# Recognition of inositol-1-monophosphatase by a minibinder

The target is inositol-1-monophosphatase from Pseudomonadota.

Target sequence: MTTTILQPCIDAVTRIADDIAANGPACGSTRSLEQQIAHVRQVSIASQRELRDVLAPAYPEVGWTDEEDRPTSAAYWLYDAIDGAYHYLQGLPLWASSLVLVRDGEPVLAIVYDPTRREVFIAEAGAGAWCNGSPIRVSGKATLSHAVVATANPPLIQVGVEEQAQAMRLTSRVAKSVFVVRSMAAVSLQLAYTAAGRLDAYWENGRDTADWLAGALVVREAGGVVTDLRGDALGWNGEGILAGNREIHGGLLAQTREELNGMSGR

Starting binder sequence: LVYKKDNLRKQIKAAIELVEKIIKVFDGEFEELEEELEKALRQLKEILEELEKAGGDQEIFERLSYQVFKIIKKNFKF

Predicted starting complex, target first:
Amino acid sequence: MTTTILQPCIDAVTRIADDIAANGPACGSTRSLEQQIAHVRQVSIASQRELRDVLAPAYPEVGWTDEEDRPTSAAYWLYDAIDGAYHYLQGLPLWASSLVLVRDGEPVLAIVYDPTRREVFIAEAGAGAWCNGSPIRVSGKATLSHAVVATANPPLIQVGVEEQAQAMRLTSRVAKSVFVVRSMAAVSLQLAYTAAGRLDAYWENGRDTADWLAGALVVREAGGVVTDLRGDALGWNGEGILAGNREIHGGLLAQTREELNGMSGR
Amino acid sequence: LVYKKDNLRKQIKAAIELVEKIIKVFDGEFEELEEELEKALRQLKEILEELEKAGGDQEIFERLSYQVFKIIKKNFKF
């Protein structure tokens, strides 16, 4: 029985995230962009070391990786101390810490914690999804034109001109079919909101699979569908993510396939 | 392909400038992080040189583009 592995992870992630929040940037900071990025990097590294010091003795067989490495361990952790870094830096709410355990290529345990609202979203494979002890499920909305959906527009320096333009074209296409598109940071939290039925779907272009895995498990355990933008299993191939309830996911998938096929069919 | 190479060149140069500025923020106070950033800086400069020499080879371009993505993702935490 492995019911005790989840609680130590929750305790560590939430404690560290609360410390990050308590020591966040001062209001009215004059820090340059460079100083802000350096700060987030320092906090992230320190937080990962602290989490590793807690978890490694308890789970010595589980490796650690970051999003740029191809995972080679049979079991490994992926941890993001500050998902939604510009929200954190600007003093905006809606940033989160996330942790996922991956075994044999599959997420099996996920935690997404928002220290601002003190909401902990959790999932274990086969055990459903929860927020602060209450079960959560994706929305039951069926009509695409009534959907509230979300995405992220990545910074130009991170993805370059071509990928940013593709993301904007897809947003324009989707915006014609749904009620509202929200574009904002913190993918793990937007996926958790999708799992809780607060958003009807989430999509993102690109190859940030390591950032998506925790939220993807929460969505699936909440009864949602998660694929890449072509409708295939989520992978490391740069084909994005599409997550939502079954009906809205299907409606959006038609849009994402059409956009991607139009580009490749030129 | 020439248009895409120009865009990647600009992205790499912007990343180099940003890494150099971040290194100056640390100013010797965080040796381990500065060493990782110095490595990223060398890698970006090497990629830029290889891009300038690559001509129109699509496979080389895609490999270099992916390498740039990985370096930026690891070091900037957007």
């Amino acid at each position: 029985m492995t019911t005790t592995i989840l609680q130590p992870c929750i305790d560590a992630v939430t404690r560290i995230a609360d410390d990050i929040a308590a020591n966040g940037p001062a209001c009215g900071s004059t820090r340059s962009l460079e100083q802000q990025i350096a700060h987030v990097r320092q906090v992230s590294i320190a937080s990962q070391r602290e989490l590793r010091d807690v978890l490694a003795p308890a789970y010595p067989e589980v490796g650690w990786t970051d999003e740029e490495d191809r995972p080679t361990s049979a079991a490994y952790w992926l941890y993001d101390a500050i998902d939604g870094a510009y929200h954190y830096l600007q003093g905006l709410p809606l940033w989160a810490s996330s942790l996922v355990l991956v075994r044999d290529g599959e997420p099996v345990l996920a935690i997404v914690y928002d220290p601002t609202r003190r909401e902990v979203f959790i999932a274990e494979a086969g055990a459903g999804a929860w927020c602060n002890g209450s079960p959560i499920r994706v929305s039951g909305k069926a009509t695409l034109s009534h959907a509230v959906v979300a995405t992220a527009n990545p910074p130009l320096i991170q993805v370059g001109v071509e990928e940013q333009a593709q993301a904007m074209r897809l947003t324009s296409r989707v915006a014609k079919s749904v009620f509202v598109v929200r574009s904002m940071a913190a993918v793990s939290l937007q996926l958790a909101y999708t799992a809780a039925g607060r958003l009807d779907a989430y999509w993102e272009n690109g190859r940030d699979t390591a950032d998506w895995l925790a939220g993807a498990l929460v969505v699936r355990e909440a009864g949602g569908v998660v694929t890449d933008l072509r409708g295939d299993a989520l992978g490391w191939n740069g084909e994005g993510i599409l997550a939502g309830n079954r009906e809205i996911h299907g409606g959006l998938l038609a849009q994402t396939r059409e956009e991607l096929n139009g580009m490749s069919g030129r | 392909l020439v248009y895409k190479k120009d865009n990647l060149r600009k992205q790499i140069k912007a990343a180099i400038e940003l890494v150099e500025k971040i290194i100056k923020v640390f100013d010797g106070e965080f040796e381990e992080l500065e060493e990782e950033l110095e490595k990223a800086l060398r890698q970006l400069k090497e990629i830029l040189e290889e891009l300038e020499k690559a001509g129109g080879d699509q496979e080389i371009f895609e490999r270099l583009s992916y390498q740039v993505f990985k370096i930026i993702k690891k070091n900037f935490k957007f």

All structures and binding changes described here are computed predictions, not measurements.

## The binder's termini and helix 3

F78→E likely disfavors complex formation. In the starting design, which is the current lead, this C-terminal phenylalanine rests against target I37, P155, I157 and Q158. Glutamate gives up all four and touches target V40 instead. The site is largely nonpolar and probably offers a carboxylate little in return for shedding its water. The mutation is dropped.

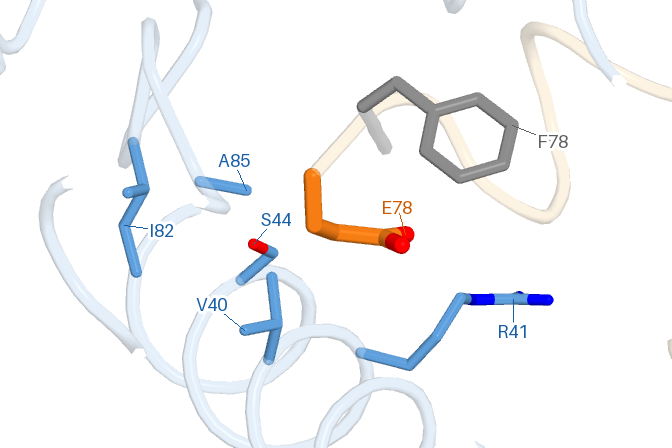
F78→E near target V40, R41 and A85, with the old binder laid onto the new pose, the old side chain gray, the new one orange and target residues blue. Dashes in these pictures mark polar contacts in a single prediction; the discussion ignores those that don't recur across predictions.

Next to the current lead, the Y3→H/Y66→L variant is predicted to bind the target about equally well. In the N-terminal loop, histidine only grazes target E162, as tyrosine does. On helix 3, leucine takes over tyrosine's contact with target R207, which suggests that an aromatic ring is dispensable there. The lead stays.

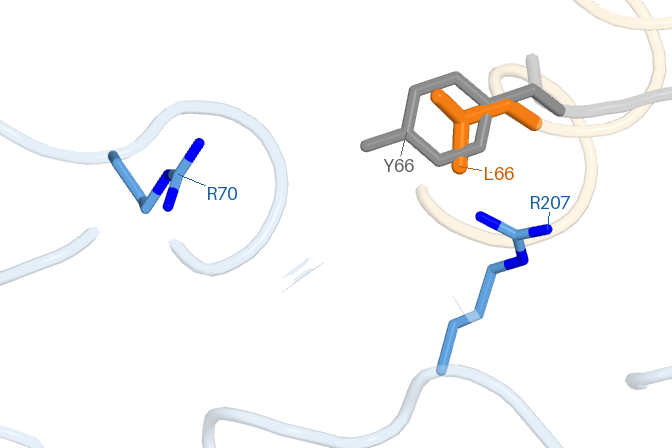
Y66→L with target R70 and R207.

Our model suggests that K70→Q/N75→E has little effect on recognition of the target. Both positions lie on helix 3. Glutamine loses the lysine's faint contact with target E68, while glutamate replaces the asparagine's hydrogen bonds to target R41 with a salt bridge. Trading one polar interaction for another may yield little, and neither mutation is kept.

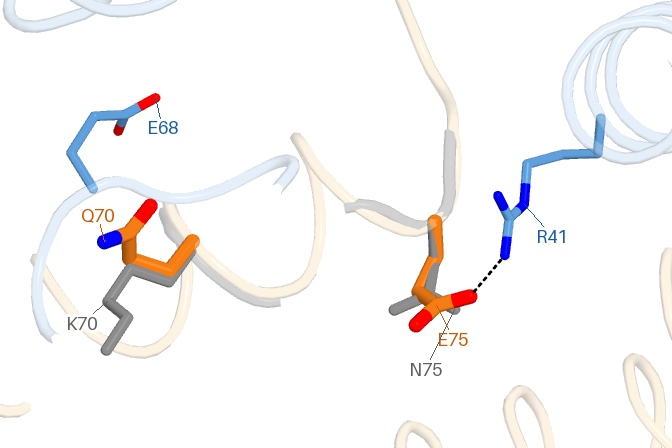
N75→E and K70→Q with target R41 and E68.

In the prediction, K4→R/K70→R basically leaves binding as it was. R4, in the N-terminal loop, adds a salt bridge to the existing contact with target E162, and R70 settles against target E68. Binder N7, however, loses its hydrogen bond to E162, so the partners of that carboxylate may simply have changed places. The lead is unchanged.

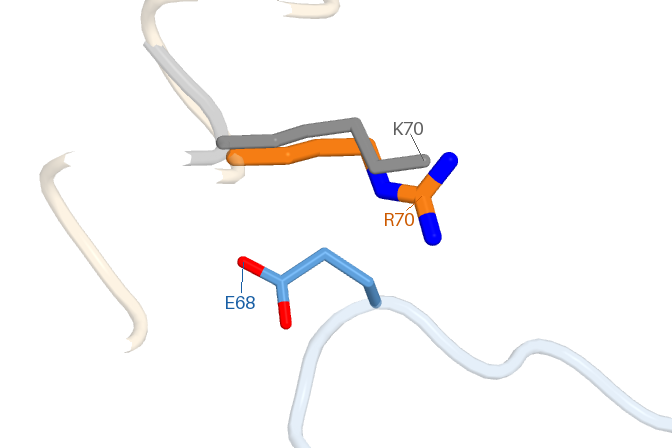
K70→R with target E68.

## The polar contacts of helices 1 and 3

N7→H likely leaves complex formation unaffected. Near the start of helix 1, histidine preserves the asparagine's contact with target V161 and its hydrogen bond to target E162, though it no longer lies against E162. Both side chains can donate a hydrogen bond, which plausibly explains the tolerance. The lead retains N7.

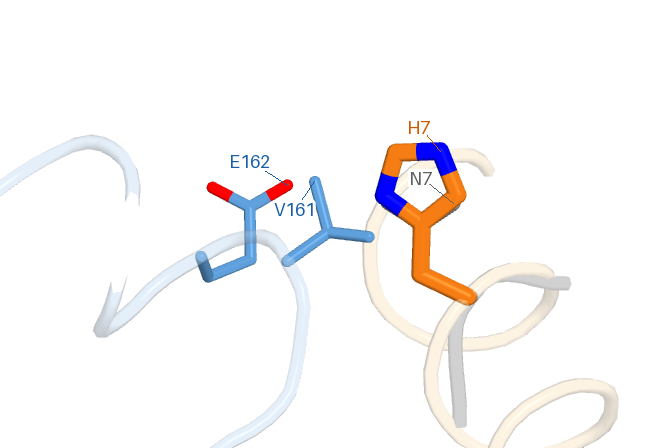
N7→H with target V161 and E162.

Compared with the current lead, the F30→H/K73→N variant is expected to bind about as well. In the loop after helix 1, histidine keeps the phenylalanine's contact with target Q42 and adds a hydrogen bond. On helix 3, the shorter, neutral asparagine forfeits the lysine's salt bridges to target D208 and D211. Either those bridges contribute little or the two mutations offset each other. Neither is adopted.

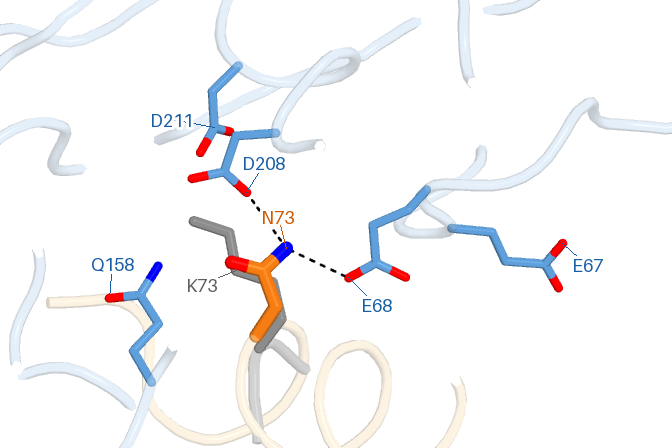
K73→N with target E68, Q158, D208 and D211.

## The C-terminal site and the acidic loops

Our model suggests that V25→L/F78→M does not appreciably affect recognition. On helix 1, leucine meets target E34 and Q35 just as valine does. Methionine leaves target P155, I157 and Q158, but keeps I37, reaches L89 and forms backbone hydrogen bonds with A85 and Y86. Set beside the glutamate result, this suggests that position 78 needs nonpolar character more than a ring. The lead stays.

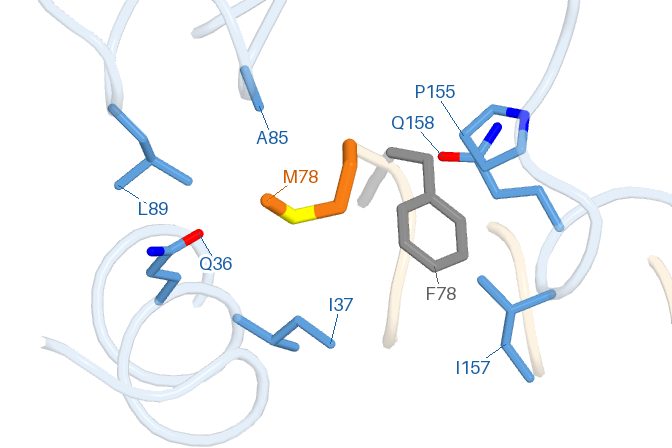
F78→M with target I37, A85, L89, P155 and I157.

What K70→R does on its own, basically, is leave predicted binding where it was. Arginine again makes fuller contact with target E68 than lysine does, while binder F78 slips away from target I157 and Q158. With glutamine also tolerated in a paired design, position 70 appears permissive. K70 is retained.

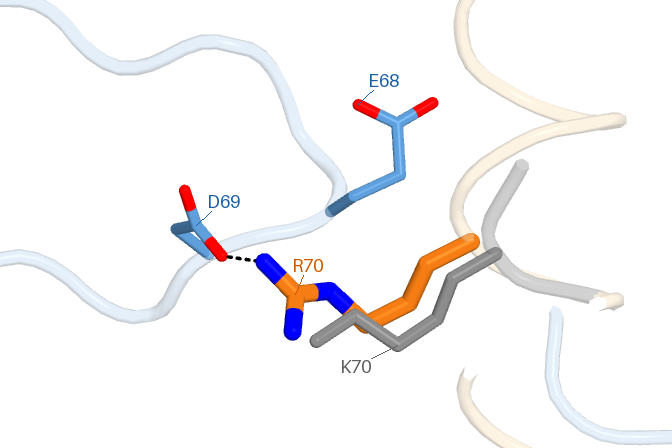
K70→R with target E68 and D69.

F69→H/K73→S likely makes little difference to complex formation. On helix 3, histidine exchanges the phenylalanine's contact with target R207 for hydrogen bonds to target D208 and the Q158 backbone. Serine bonds to Q158 in place of the lysine's salt bridges to D208 and D211. Both designs lacking K73 hold their ground, so its charge seems replaceable, at least alongside these partner mutations. The lead is unchanged.

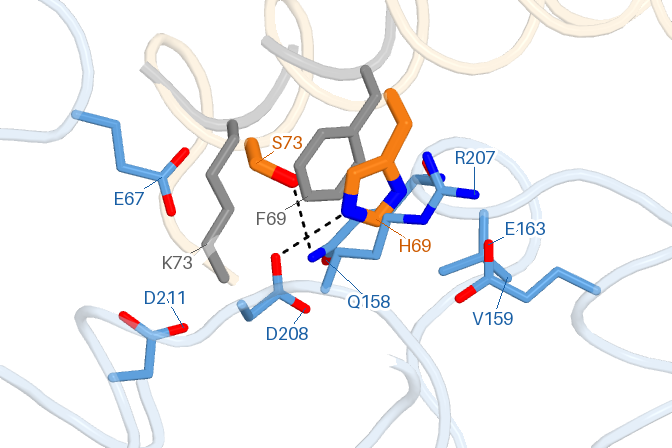
F69→H and K73→S with target Q158, R207, D208 and D211.

## The target helix bearing A38 and Q42

Next to the current lead, the L33→N variant is predicted to bind equally well. This helix 2 leucine lies across target R41, Q42 and I45, whereas asparagine only brushes R41 and I45. Binder L37 moves into contact with R41 and may cover part of the loss. The mutation is not carried forward.

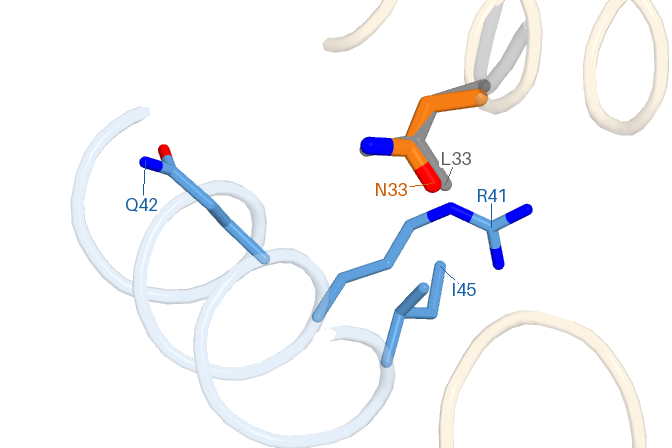
Binder L33→N with target R41, Q42 and I45.

Our model suggests that F26→L enhances recognition of the target. At the end of helix 1, phenylalanine touches target A38 and Q42, and leucine touches only A38. Elsewhere, binder K70 gains a hydrogen bond to the target E68 backbone and K73 closes on target D208, while F78 shifts from target I157 and Q158 toward target L33.

The local contacts do not explain the gain, although a smaller nonpolar side chain may let the binder seat itself more comfortably. Because the mutation is made alone, the improvement can be assigned to it. This design becomes the current lead.

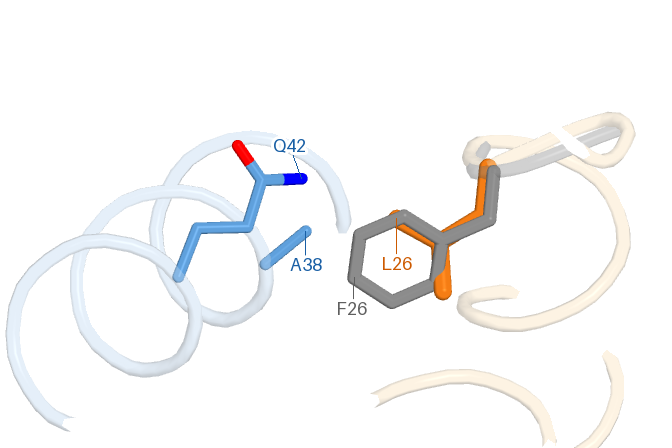
F26→L with target A38 and Q42.

## The target surface around E162 and E163

What K4→N/S65→R does, according to the model, is boost binding. On helix 3, serine scarcely reaches target R207, whereas the long, cationic arginine lies against target E163 and forms a salt bridge with it. N4 replaces the lysine's contact with target E162 by a backbone hydrogen bond, and binder L1 comes to rest on target E162, E163 and Q166.

The two mutations thus engage the same acidic patch, from helix 3 and from the N-terminal loop. Neither is tested alone, so the credit belongs to the pair. Both join L26 in the new lead.

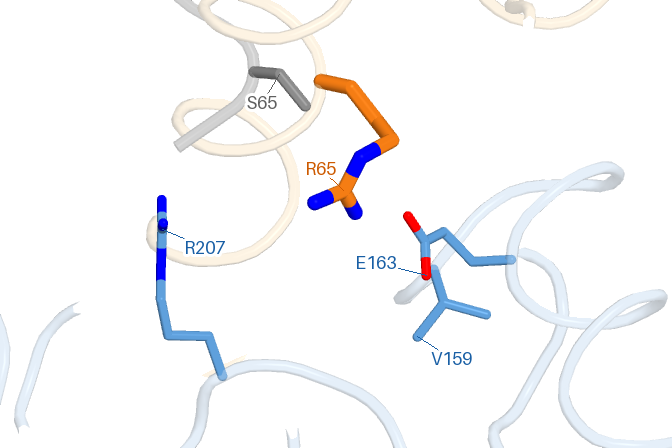
S65→R with target V159, E163 and R207.

N4→W/I22→M likely disfavors complex formation. Tryptophan touches target E162 but lacks the backbone hydrogen bond made by N4, and binder L1 loses its hold on target E162, E163 and Q166. On helix 1, methionine keeps the isoleucine's contacts with target E34 and I37 and adds A38. The bulky indole may unsettle the N-terminal loop, though a cost from methionine cannot be excluded. Both are discarded.

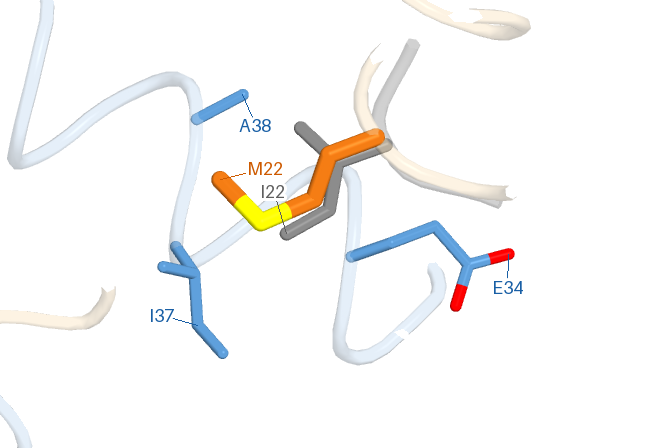
I22→M with target E34, I37 and A38.

## The target surfaces around I37 and I157

Relative to the current lead, the F30→D/F69→Y variant is expected to bind about equally well. Aspartate trades the loop phenylalanine's contacts with target Q42 and I45 for a hydrogen bond to Q42. In this lead, F69 lies against target Q158, V159 and D208. Tyrosine keeps all three and adds a hydrogen bond to D208, while binder K73 loses its salt bridge to that residue. The exchanges appear to balance, and the lead stays.

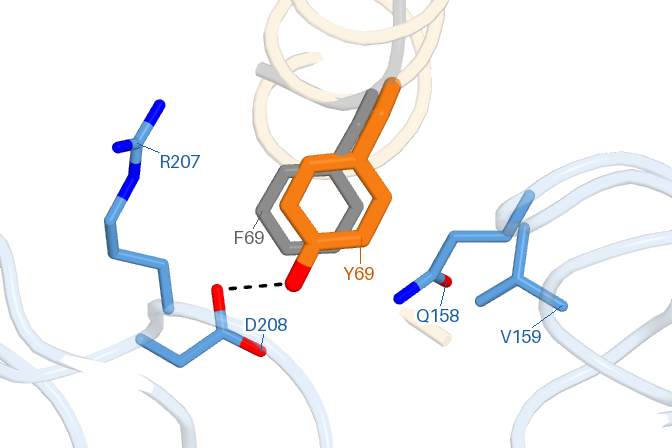
F69→Y with target Q158, V159, R207 and D208.

Our model suggests that N7→Y/L18→E greatly hinders recognition of the target. In the middle of helix 1, leucine covers target E34 and I37. Glutamate loses I37 and, although it touches target I157, brings its negative charge close to E34. Tyrosine gives up the asparagine's contact with target V161 and its hydrogen bond to E162, and binder L1 and Y3 lose contacts nearby. Charge repulsion and the loss of nonpolar contact are plausible causes, but the pairing leaves each mutation's share unknown. Neither is kept.

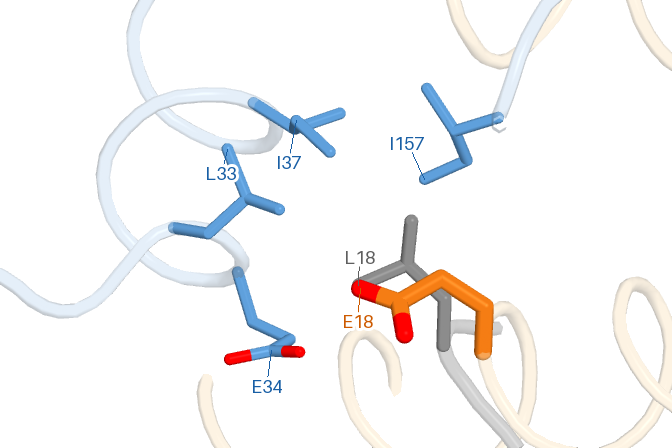
L18→E with target L33, E34, I37 and I157.

In the prediction, F76→M basically leaves binding unchanged. At the end of helix 3, methionine sits against target I37 as phenylalanine does, and a few contacts elsewhere come and go. As at position 78, a flexible nonpolar chain seems able to stand in for the ring. The lead retains F76.

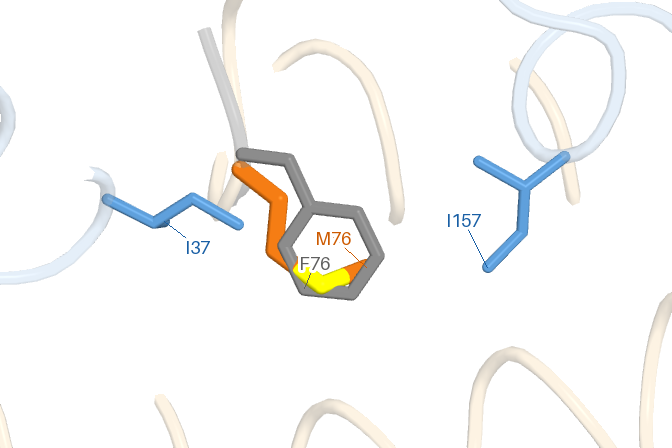
F76→M with target I37 and I157.

A15→M/N75→E likely disfavors complex formation. On helix 1, methionine presses against target I157, which alanine hardly reaches, but binder Q11 and I72 both lose contact with I157, and F69 leaves target V159. E75 keeps the backbone hydrogen bond to target R41 and adds a salt bridge. Since N75→E is tolerated in an earlier pairing, crowding by methionine is the more plausible cause, though it is not tested alone. The lead is unchanged.

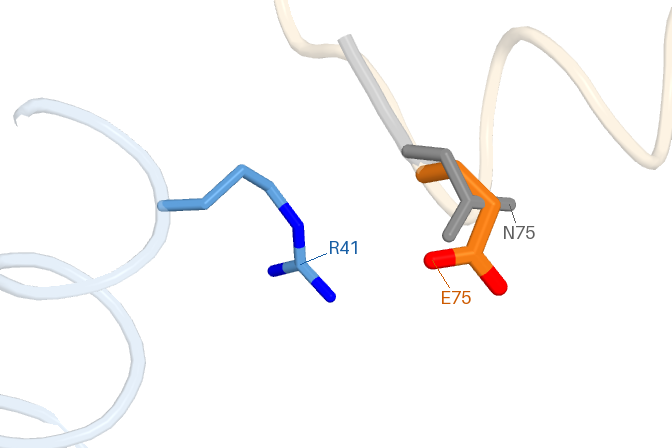
N75→E with target R41.

## The complex and its requirements

The best design carries F26→L and K4→N/S65→R. It is predicted to bind far better than the starting design, and its interface is modelled with confidence.

Best design sequence: LVYNKDNLRKQIKAAIELVEKIIKVLDGEFEELEEELEKALRQLKEILEELEKAGGDQEIFERLRYQVFKIIKKNFKF

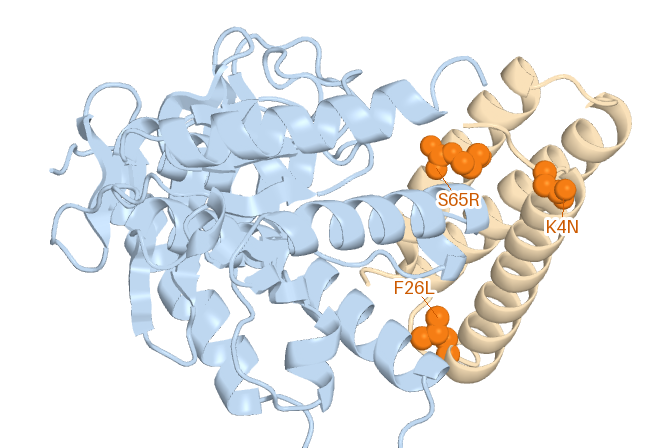
The whole final complex, with the target pale blue, the binder pale orange and the side chains that differ from the start shown as orange spheres.

The predictions favor nonpolar cover for target I37 and I157, supplied by binder L18, I22, I72, F76 and F78. Methionine appears acceptable at positions 76 and 78. Opposite target A38, leucine is preferred to phenylalanine at position 26.

At target E162 and E163, they favor R65 together with N4, an arrangement in which binder L1 also lies against the target. A hydrogen bond donor such as asparagine or histidine suits position 7. Binder E32 and E36 pair with target R49 and R41, and binder K73, K74 and K77 meet target carboxylates. Of these charged residues only K73 is varied, and it appears replaceable. Binder positions 30, 33, 66, 69 and 70 also tolerate the substitutions tried, and an extra hydrogen bond or salt bridge often brings no predicted gain.

The predictions argue against a negative charge at position 78. On the less certain evidence of paired mutations, they also argue against glutamate at position 18, beside target E34, and against added bulk at position 15, beside target I157. The same caution applies to methionine at position 22 and to large aromatic side chains at positions 4 and 7, where the binder's N-terminal end meets target E162.